# Computed effects of substitutions in a minibinder against a Spirochaetales glutaredoxin

The target was a glutaredoxin from Spirochaetales; the sequence used may be one domain of the protein.

Target sequence: MSVTLILNGGIKSCCSVTPTEVVKNSVRSWLPEEVELKVIDITNEPYELSGLAATAEKYFKEKVYPLVYVKDQLAMIGGVPNKKELLGMVKGEIEFGITEKDIVEAAKSLGYAE

Starting binder, the first baseline: NKTFTIPPPGPVPLDENTFILIFIWRKKKKGKTITARITLVIEIDKKTGKITILSLKITIETTGGDGDDEDDEEEALREALERVREILQ

In silico complex, binder last:
């Protein structure tokens, strides 16, 4: 059972950036010990996006971050699920999954694809 | 099916003040699947911290339904709108 966060220098808000280490510690505190948490900050190490994440990056560029995976499935683009959502996904109480169609439809609606 | 939309006034620029969130989740209920899709685009003013919604689209789709799915879809839409409210606070 795993949760993966792919960050681009932390999580940006109004007037500040939450550093990657703070995000990691917060999410770690939400998750049971048996859940593996992997946090990749692309400002610290090279990371190649593939599959659905690469498709999303094609349209939305750096705005795809944070990318969140649960059980190796892409769960959220552009944000981190809250505690309740993340626990629900891990426990199988919330079914999730972003598809290529979801990404393309969002891109079309915002004027990035046609 | 249900859709709630705040359409953008034009193409949305991808600048430093713009943020995009895409979140899709599904609930299974008595052999049917209710899918909620949220695409939210906001602008955050660096000086004031004011958040402006540039675009919001929420779609609720039922797969395998028996044709009387209105109440379940309304509940799903309400949940999605509440989640957007949480993101904006």
């Amino acid at each position: 059972m795993s949760v993966t966060l792919i960050l681009n220098g932390g999580i940006k808000s109004c007037c500040s950036v939450t550093p990657t280490e703070v995000v990691k510690n917060s999410v770690r505190s939400w998750l049971p010990e048996e859940v593996e948490l992997k946090v990749i900050d692309i400002t610290n190490e090279p990371y190649e996006l593939s599959g659905l994440a690469a498709t999303a990056e094609k349209y939305f560029k750096e705005k795809v971050y944070p990318l969140v995976y649960v059980k190796d499935q892409l769960a959220m683009i552009g944000g981190v699920p809250n505690k309740k959502e993340l626990l629900g996904m891990v426990k199988g109480e919330i079914e999730f999954g972003i598809t290529e169609k979801d990404i393309v439809e969002a891109a079309k609606s915002l004027g990035y694809a046609e | 099916n249900k859709t709630f939309t705040i359409p953008p006034p034009g193409p949305v620029p991808l600048d430093e003040n713009t943020f995009i969130l895409i979140f899709i989740w599904r609930k299974k209920k008595k052999g049917k699947t209710i899918t909620a899709r949220i695409t939210l685009v906001i602008e955050i003013d660096k000086k004031t911290g004011k958040i402006t919604i540039l675009s919001l689209k929420i779609t609720i789709e039922t797969t395998g339904g028996d044709g009387d799915d209105e109440d379940d879809e309304e509940e799903a839409l309400r949940e999605a709108l509440e989640r957007v409210r949480e993101i904006l606070q």

All structures and outcomes described here were computed by models, and none has been checked by experiment.

## 1. P to L at position 7, L to N at position 14

This variant scored below the baseline, which was retained. Both substitutions lay in the binder's N-terminal loop. Residue 7 had no steady contact with the target before or after the change. L14, by contrast, had rested against target F60 and Y112, and N14 made only marginal contact with target E62. Nearby, binder V12 lost its backbone hydrogen bond to target Y112, although it gained contact with target L110. A likely reason for the poorer result is that a polar amide replaced a nonpolar side chain beside two aromatic rings. Because the substitutions were made together, the share due to each is unresolved.

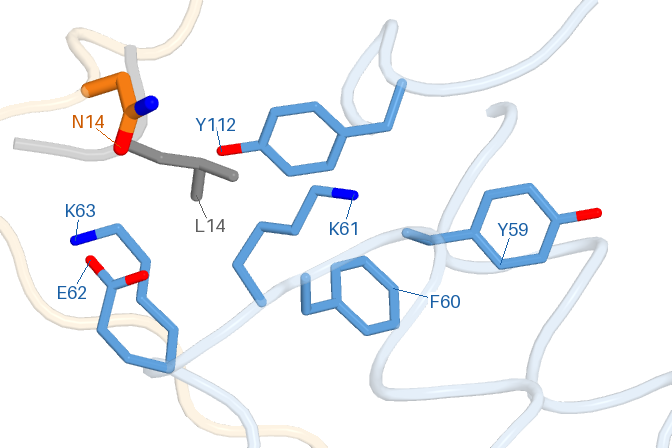
Close-up of L to N at binder position 14, with the old side chain in gray, the new one in orange and target residues, including F60, E62 and Y112, in blue. These views use one predicted model apiece and draw its polar contacts as dashes; the description keeps to bonds found in a majority of the models.

## 2. F to M at position 23, R to Q at position 37

The pair was predicted to be tolerated, scoring about level with the baseline, which stayed in place. F23, on the second strand of the binder, had touched target M76, E85 and M89; M23 kept only the contact with M76. On the third strand, R37 had formed a salt bridge with target D102, whereas Q37, which is uncharged, made only slight contact there. Binder K28 also lost its packing against target E95, so the level result came despite several lost contacts. One possible reason is that methionine preserved nonpolar character next to M76. The contacts do not show whether one substitution offset the other.

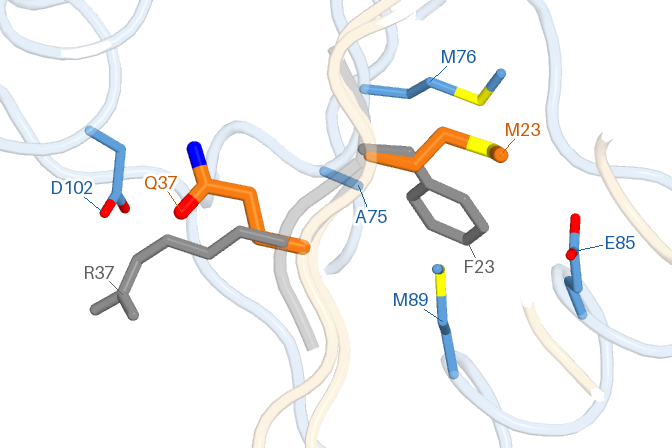
Close-up of F to M at position 23 and R to Q at position 37 of the binder, with target M76, E85, M89 and D102.

## 3. F to L at position 23, I to V at position 24

Here too the predicted affinity was essentially unchanged, and the baseline was kept. These neighbors sit on the second strand. L23 retained the contact with target M76 but lost those with E85 and M89, as M23 had. V24 still reached target I98 and D102, just as I24 had done. Elsewhere, binder I20 no longer packed against target K63. Both new side chains were smaller but still nonpolar, which may be why the pair was tolerated. An effect of one could still have been masked by the other.

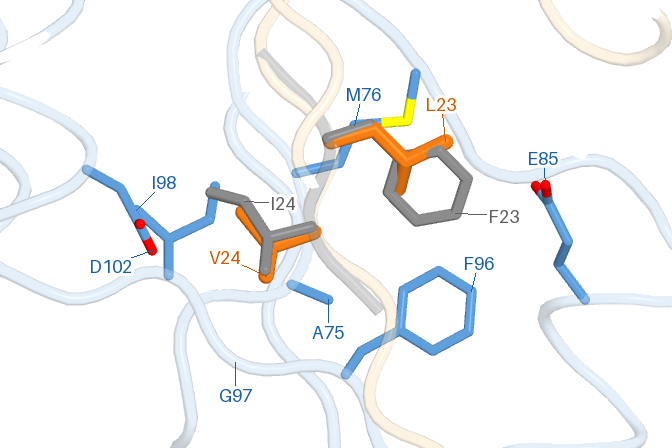
Close-up of F to L at position 23 and I to V at position 24 of the binder, with target M76, E85, I98 and D102.

## 4. I to Y at position 22, R to K at position 83

This pair was computed to be strongly unfavorable, and the baseline was unchanged. I22, in the second strand, had packed against target F60 and I77 while sharing a backbone-to-backbone hydrogen bond with I77. Y22 kept that hydrogen bond, but its side chain moved to target I98, D102 and A106 and hydrogen-bonded to the backbone of D102. Binder I20 also lost contact with target F60. In the binder's helix, K83 preserved the salt bridge and packing that R83 had made with target E85. The larger tyrosine probably fitted poorly where isoleucine had been, but this variant alone could not separate the two substitutions.

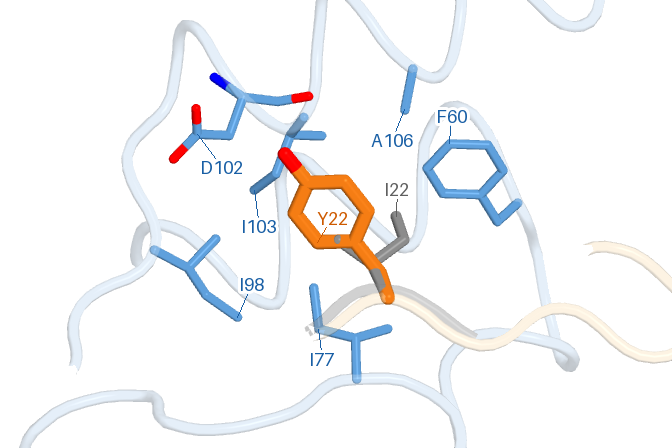
Close-up of I to Y at binder position 22, with target F60, I77, I98, D102 and A106.

## 5. F to Y at position 19, V to F at position 41

The variant scored about the same as the baseline, so nothing was carried forward. F19, on the second strand, had lain against target K12, and Y19 made only light contact with it. On the third strand, both V41 and F41 packed against target L110. Each substitution kept a largely nonpolar side chain in place, a plausible reason for the neutral prediction. The extra size of F41 brought no recorded new contact with the target.

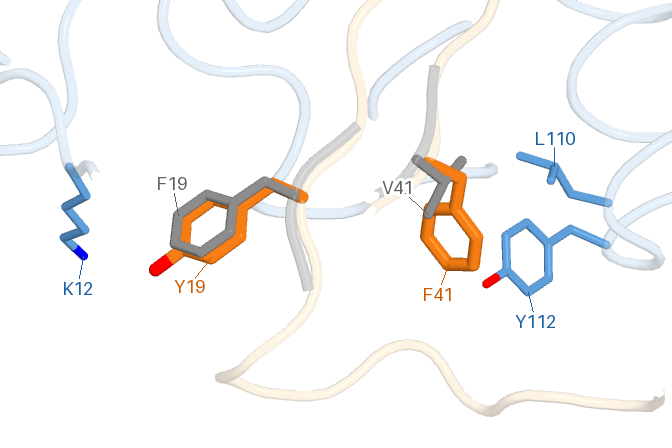
Close-up of F to Y at position 19 and V to F at position 41 of the binder, with target K12 and L110.

## 6. V to P at position 12

This single substitution was predicted to be highly advantageous, and P12 entered the baseline. In the N-terminal loop, V12 had made a backbone-to-backbone hydrogen bond with target L110 and a backbone hydrogen bond to target Y112. P12 gave up the first and kept the second, while its side chain packed against both target residues. The adjacent P11 gained contacts with target G111 and Y112, although binder L21 lost its packing against target M76. Proline's restricted backbone may have helped hold this loop against the end of the target chain. That would fit the new contacts, but they do not prove it.

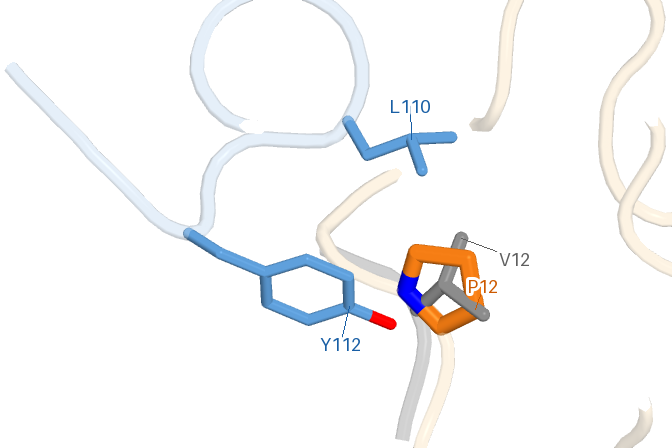
Close-up of V to P at binder position 12, with target L110 and Y112.

## 7. D to T at position 15, L to A at position 21

Predicted affinity was lower for this pair, and the P12 baseline was retained. In the loop, T15 kept the backbone hydrogen bond to target K63 that D15 had made. On the second strand, L21 had lightly touched target M76, I77, G78 and G79; A21 retained only slight contact with the first three. Binder K46 also came close to target K12, placing two positive charges near each other. The smaller nonpolar surface of alanine could account for part of the loss, but the pair does not isolate it.

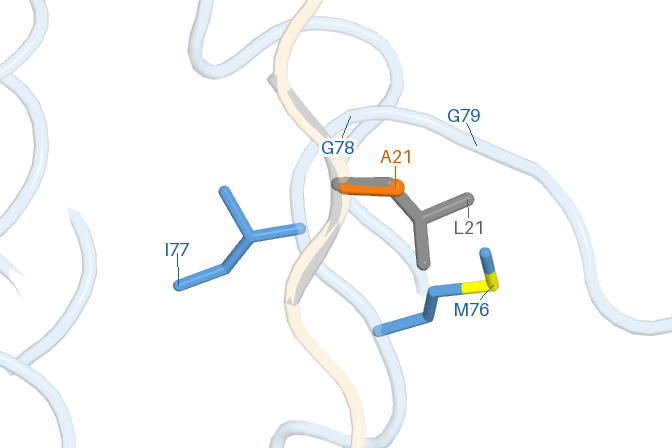
Close-up of L to A at binder position 21, with target M76, I77, G78 and G79.

## 8. I to V at position 24

Tested alone in the P12 baseline, this substitution was computed to be favorable and was carried forward. I24 had packed against target I98 and D102 from the second strand. V24 maintained both contacts and added a backbone-to-backbone hydrogen bond with target G97. Binder I22 also gained contact with target I98, and binder T39 with target A106. The shorter side chain may have let the strand sit closer to the target. The same substitution had been neutral alongside L23 in the earlier baseline, so its benefit may depend on its surroundings.

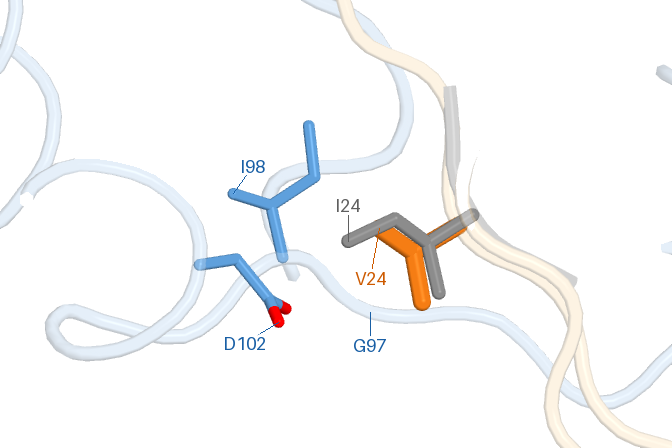
Close-up of I to V at binder position 24, with target G97, I98 and D102.

## 9. P to V at position 12, V to L at position 24

The modelled interaction became much weaker, and the baseline kept P12 and V24. V12 recovered the backbone-to-backbone hydrogen bond with target L110 and kept the backbone hydrogen bond to target Y112, but its side chain no longer packed against Y112. P11 lost its contacts with target G111 and Y112. On the second strand, L24 lost the backbone hydrogen bond with target G97 and shifted its packing from I98 and D102 to F96 and G97. Binder R26 lost its side-chain hydrogen bond to the backbone of G97 as well. Losing proline at position 12 probably contributed, given its earlier benefit; how much L24 added is unknown.

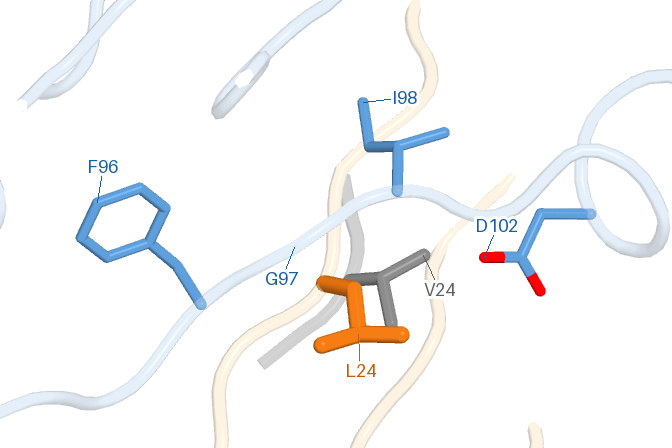
Close-up of V to L at binder position 24, with target F96, G97, I98 and D102.

## 10. P to K at position 11, I to V at position 20

This variant scored below the baseline, which did not change. K11, in the loop, still touched target G111 and Y112, as P11 had. V20, on the second strand, still packed against target F60 and K63, as I20 had. The listed contacts therefore do not explain the poorer prediction. Valine offers less nonpolar surface than isoleucine, which may have mattered, but the lysine substitution could equally have been responsible.

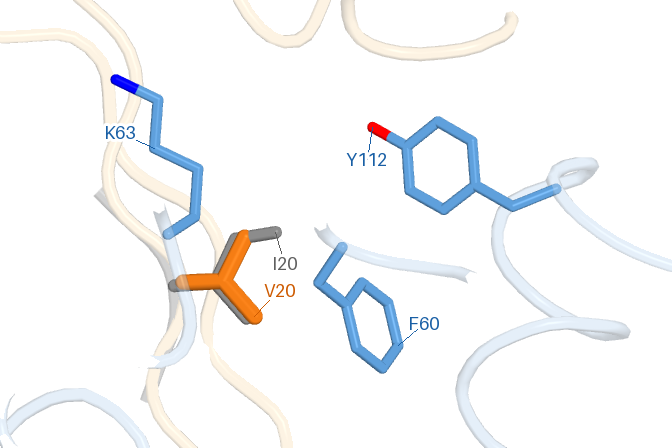
Close-up of I to V at binder position 20, with target F60, K63 and Y112.

## 11. L to K at position 14

Lysine at this loop position was predicted to be severely damaging, and L14 remained in the baseline. L14 had packed against target F60, K61 and Y112, while K14 made only faint contact with target K63. P11 lost its contacts with target G111 and Y112, and P12 lost its backbone hydrogen bond to Y112. New contacts between binder I20 and target Y112, and between binder R37 and target D102, did not compensate. The likely reason is that a positive charge replaced a nonpolar side chain near target lysines. Here the effect belongs to position 14 alone.

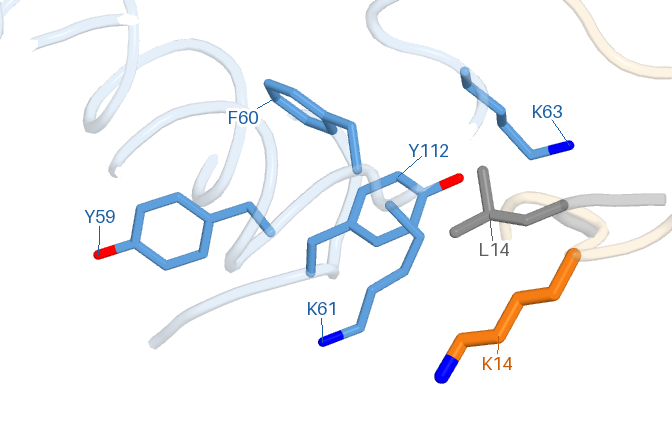
Close-up of L to K at binder position 14, with target F60, K61, K63 and Y112.

## 12. I to L at position 44

This substitution was predicted to be tolerated, with no meaningful change in score, and the baseline kept I44. The residue lies on the third strand, where both isoleucine and leucine packed against target C14. The two side chains are similar in size and equally nonpolar, which fits the neutral outcome.

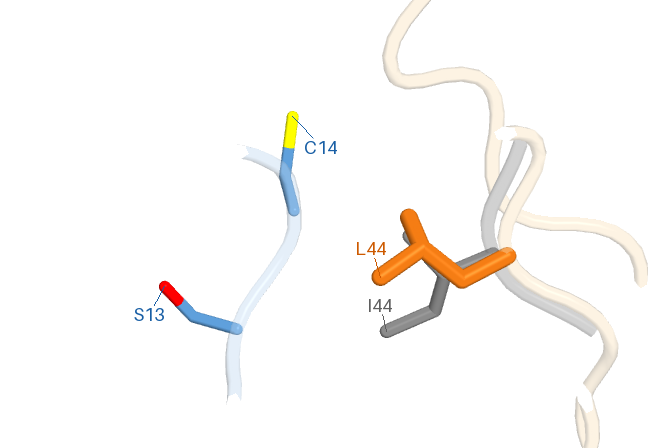
Close-up of I to L at binder position 44, with target S13 and C14.

## 13. L to R at position 14, F to Q at position 23

The pair was computed to be strongly unfavorable and was not carried forward. R14 kept the contact with target Y112 but lost those with F60 and K61. On the second strand, Q23 still touched target M76 and replaced the packing against E85 with a hydrogen bond, while contact with M89 disappeared. Binder R26 gained a salt bridge with target D102, yet V24 lost its backbone hydrogen bond with target G97. As with lysine, a charged side chain at position 14 probably suited this mostly nonpolar contact poorly. The separate effect of Q23 cannot be determined.

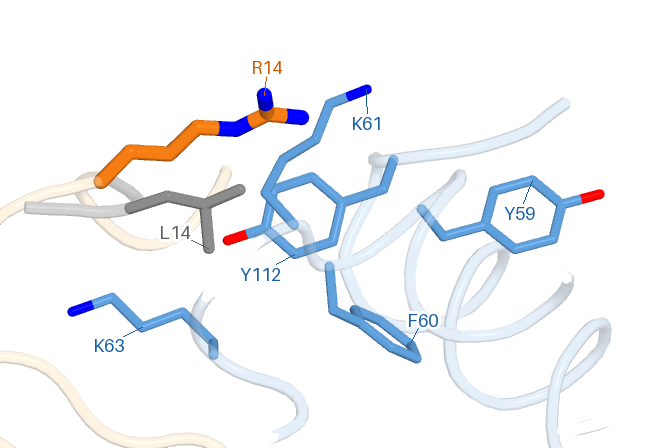
Close-up of L to R at binder position 14, with target F60, K61, K63 and Y112.

## 14. I to Y at position 22

Made alone, this substitution was again predicted to be highly damaging, so I22 stayed. The baseline I22 packed against target F60, I77 and I98. Y22 retained the backbone-to-backbone hydrogen bond with I77, but its side chain lay against target I98, D102 and A106 instead of F60 and I77. The neighboring V24 lost its packing against I98 and D102 and its backbone hydrogen bond with G97. The bulk of tyrosine probably displaced V24 from that site.

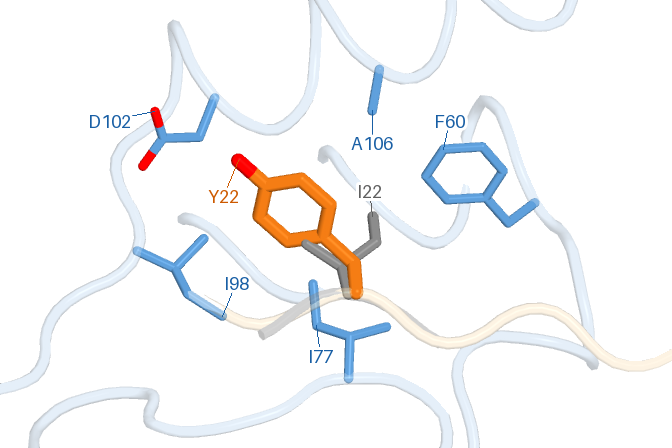
Close-up of I to Y at binder position 22, with target F60, I77, I98, D102 and A106.

## 15. R to K at position 83

The predicted affinity was nearly identical, and the baseline retained R83. In the binder's helix, K83 kept both the packing and the salt bridge with target E85. Binder E86 moved close to E85, bringing two negative charges together, without a marked effect on the prediction. Preservation of the positive charge at position 83 is the simplest explanation for the tolerance.

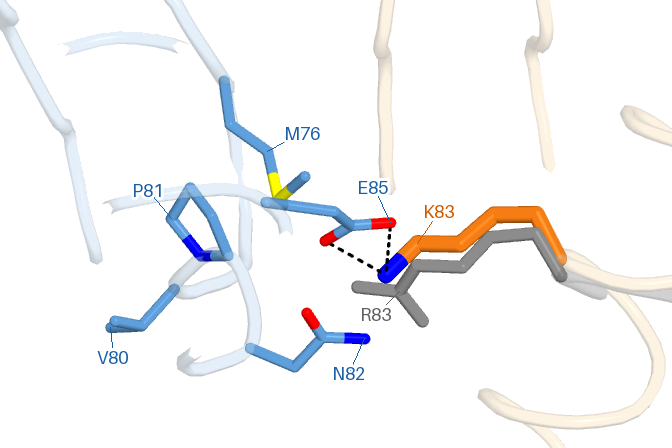
Close-up of R to K at binder position 83, with target P81, N82 and E85.

## 16. T to Y at position 39, V to A at position 41

This pair was predicted to be advantageous, and both substitutions joined the baseline. On the third strand, T39 had touched only target A106. Y39 packed against target D102, E105, A106 and L110 and formed a hydrogen bond with D102. A41 kept the contact with L110 that V41 had made. The loop also rearranged: P8 and P12 gained contact with target G111, and P13 gained a backbone hydrogen bond to target Y112, while P11 lost G111 and Y112 and P12 lost L110. Tyrosine's larger, partly polar side chain may explain the gain, but the contribution of A41 was not isolated.

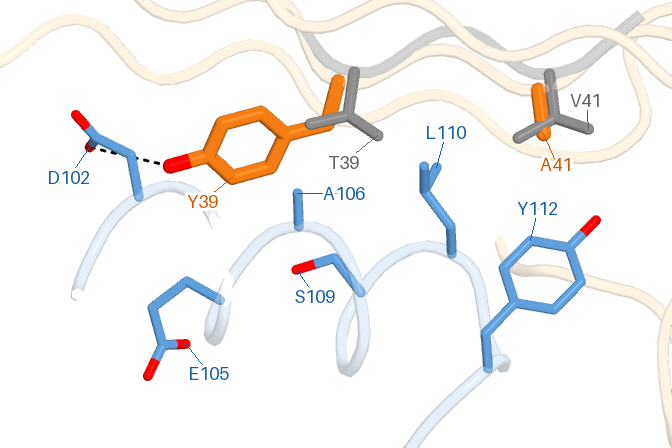
Close-up of T to Y at position 39 and V to A at position 41 of the binder, with target D102, E105, A106 and L110.

## 17. P to K at position 13

The variant scored level with the baseline, which kept P13. This loop residue made a backbone hydrogen bond to target Y112, and K13 made the same one. P12 lost its contact with target G111, with no clear cost in the prediction. Since the contact at position 13 came from the backbone, the change of side chain may have mattered little.

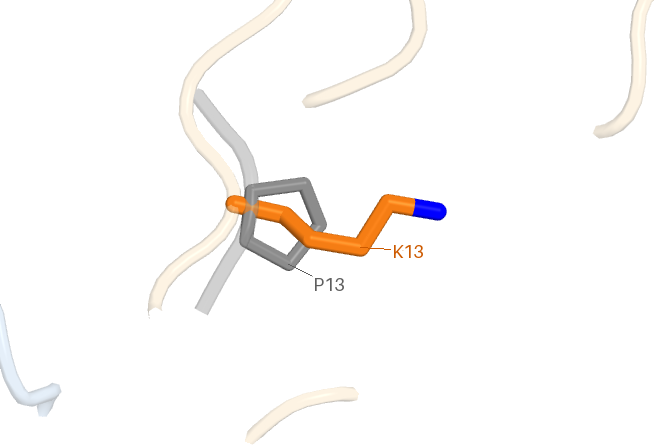
Close-up of P to K at binder position 13, with no target residue close enough to be drawn.

## The best design and what this target wants

The best design carried V12P, I24V, T39Y and V41A. It scored far above the starting binder, and its modelled interface was predicted with confidence.

Final binder sequence: NKTFTIPPPGPPPLDENTFILIFVWRKKKKGKTITARIYLAIEIDKKTGKITILSLKITIETTGGDGDDEDDEEEALREALERVREILQ

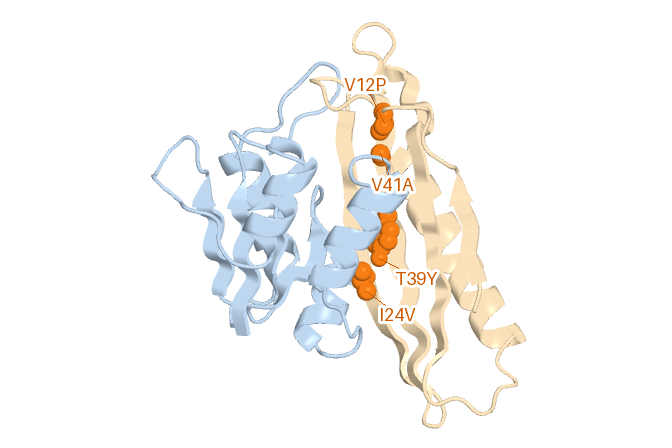
The whole final complex, with the target in pale blue, the binder in pale orange and the side chains that differ from the start as orange spheres.

The predictions favored a nonpolar residue at position 14, beside target F60 and Y112. Lysine alone was strongly damaging there, and asparagine and arginine appeared only in pairs that scored poorly. Proline was favored at position 12, where it packed near the end of the target chain.

On the second strand, position 22 favored isoleucine against target F60, I77 and I98; tyrosine was damaging even alone. Valine was favored at position 24 beside I98 and D102, though its benefit was not seen in every setting. Position 23 accepted methionine or leucine within neutral pairs, so phenylalanine did not appear essential.

On the third strand, tyrosine at position 39 with alanine at position 41 was favorable near D102, A106 and L110, but only as a pair. Position 44 accepted isoleucine or leucine against C14. In the helix, position 83 accepted either arginine or lysine opposite E85, in keeping with a need for positive charge.

The predictions therefore advise against charge at position 14 and excess bulk at position 22. Losses involving positions 15, 20 and 21 came from paired substitutions and remain reasons for caution rather than firm rules.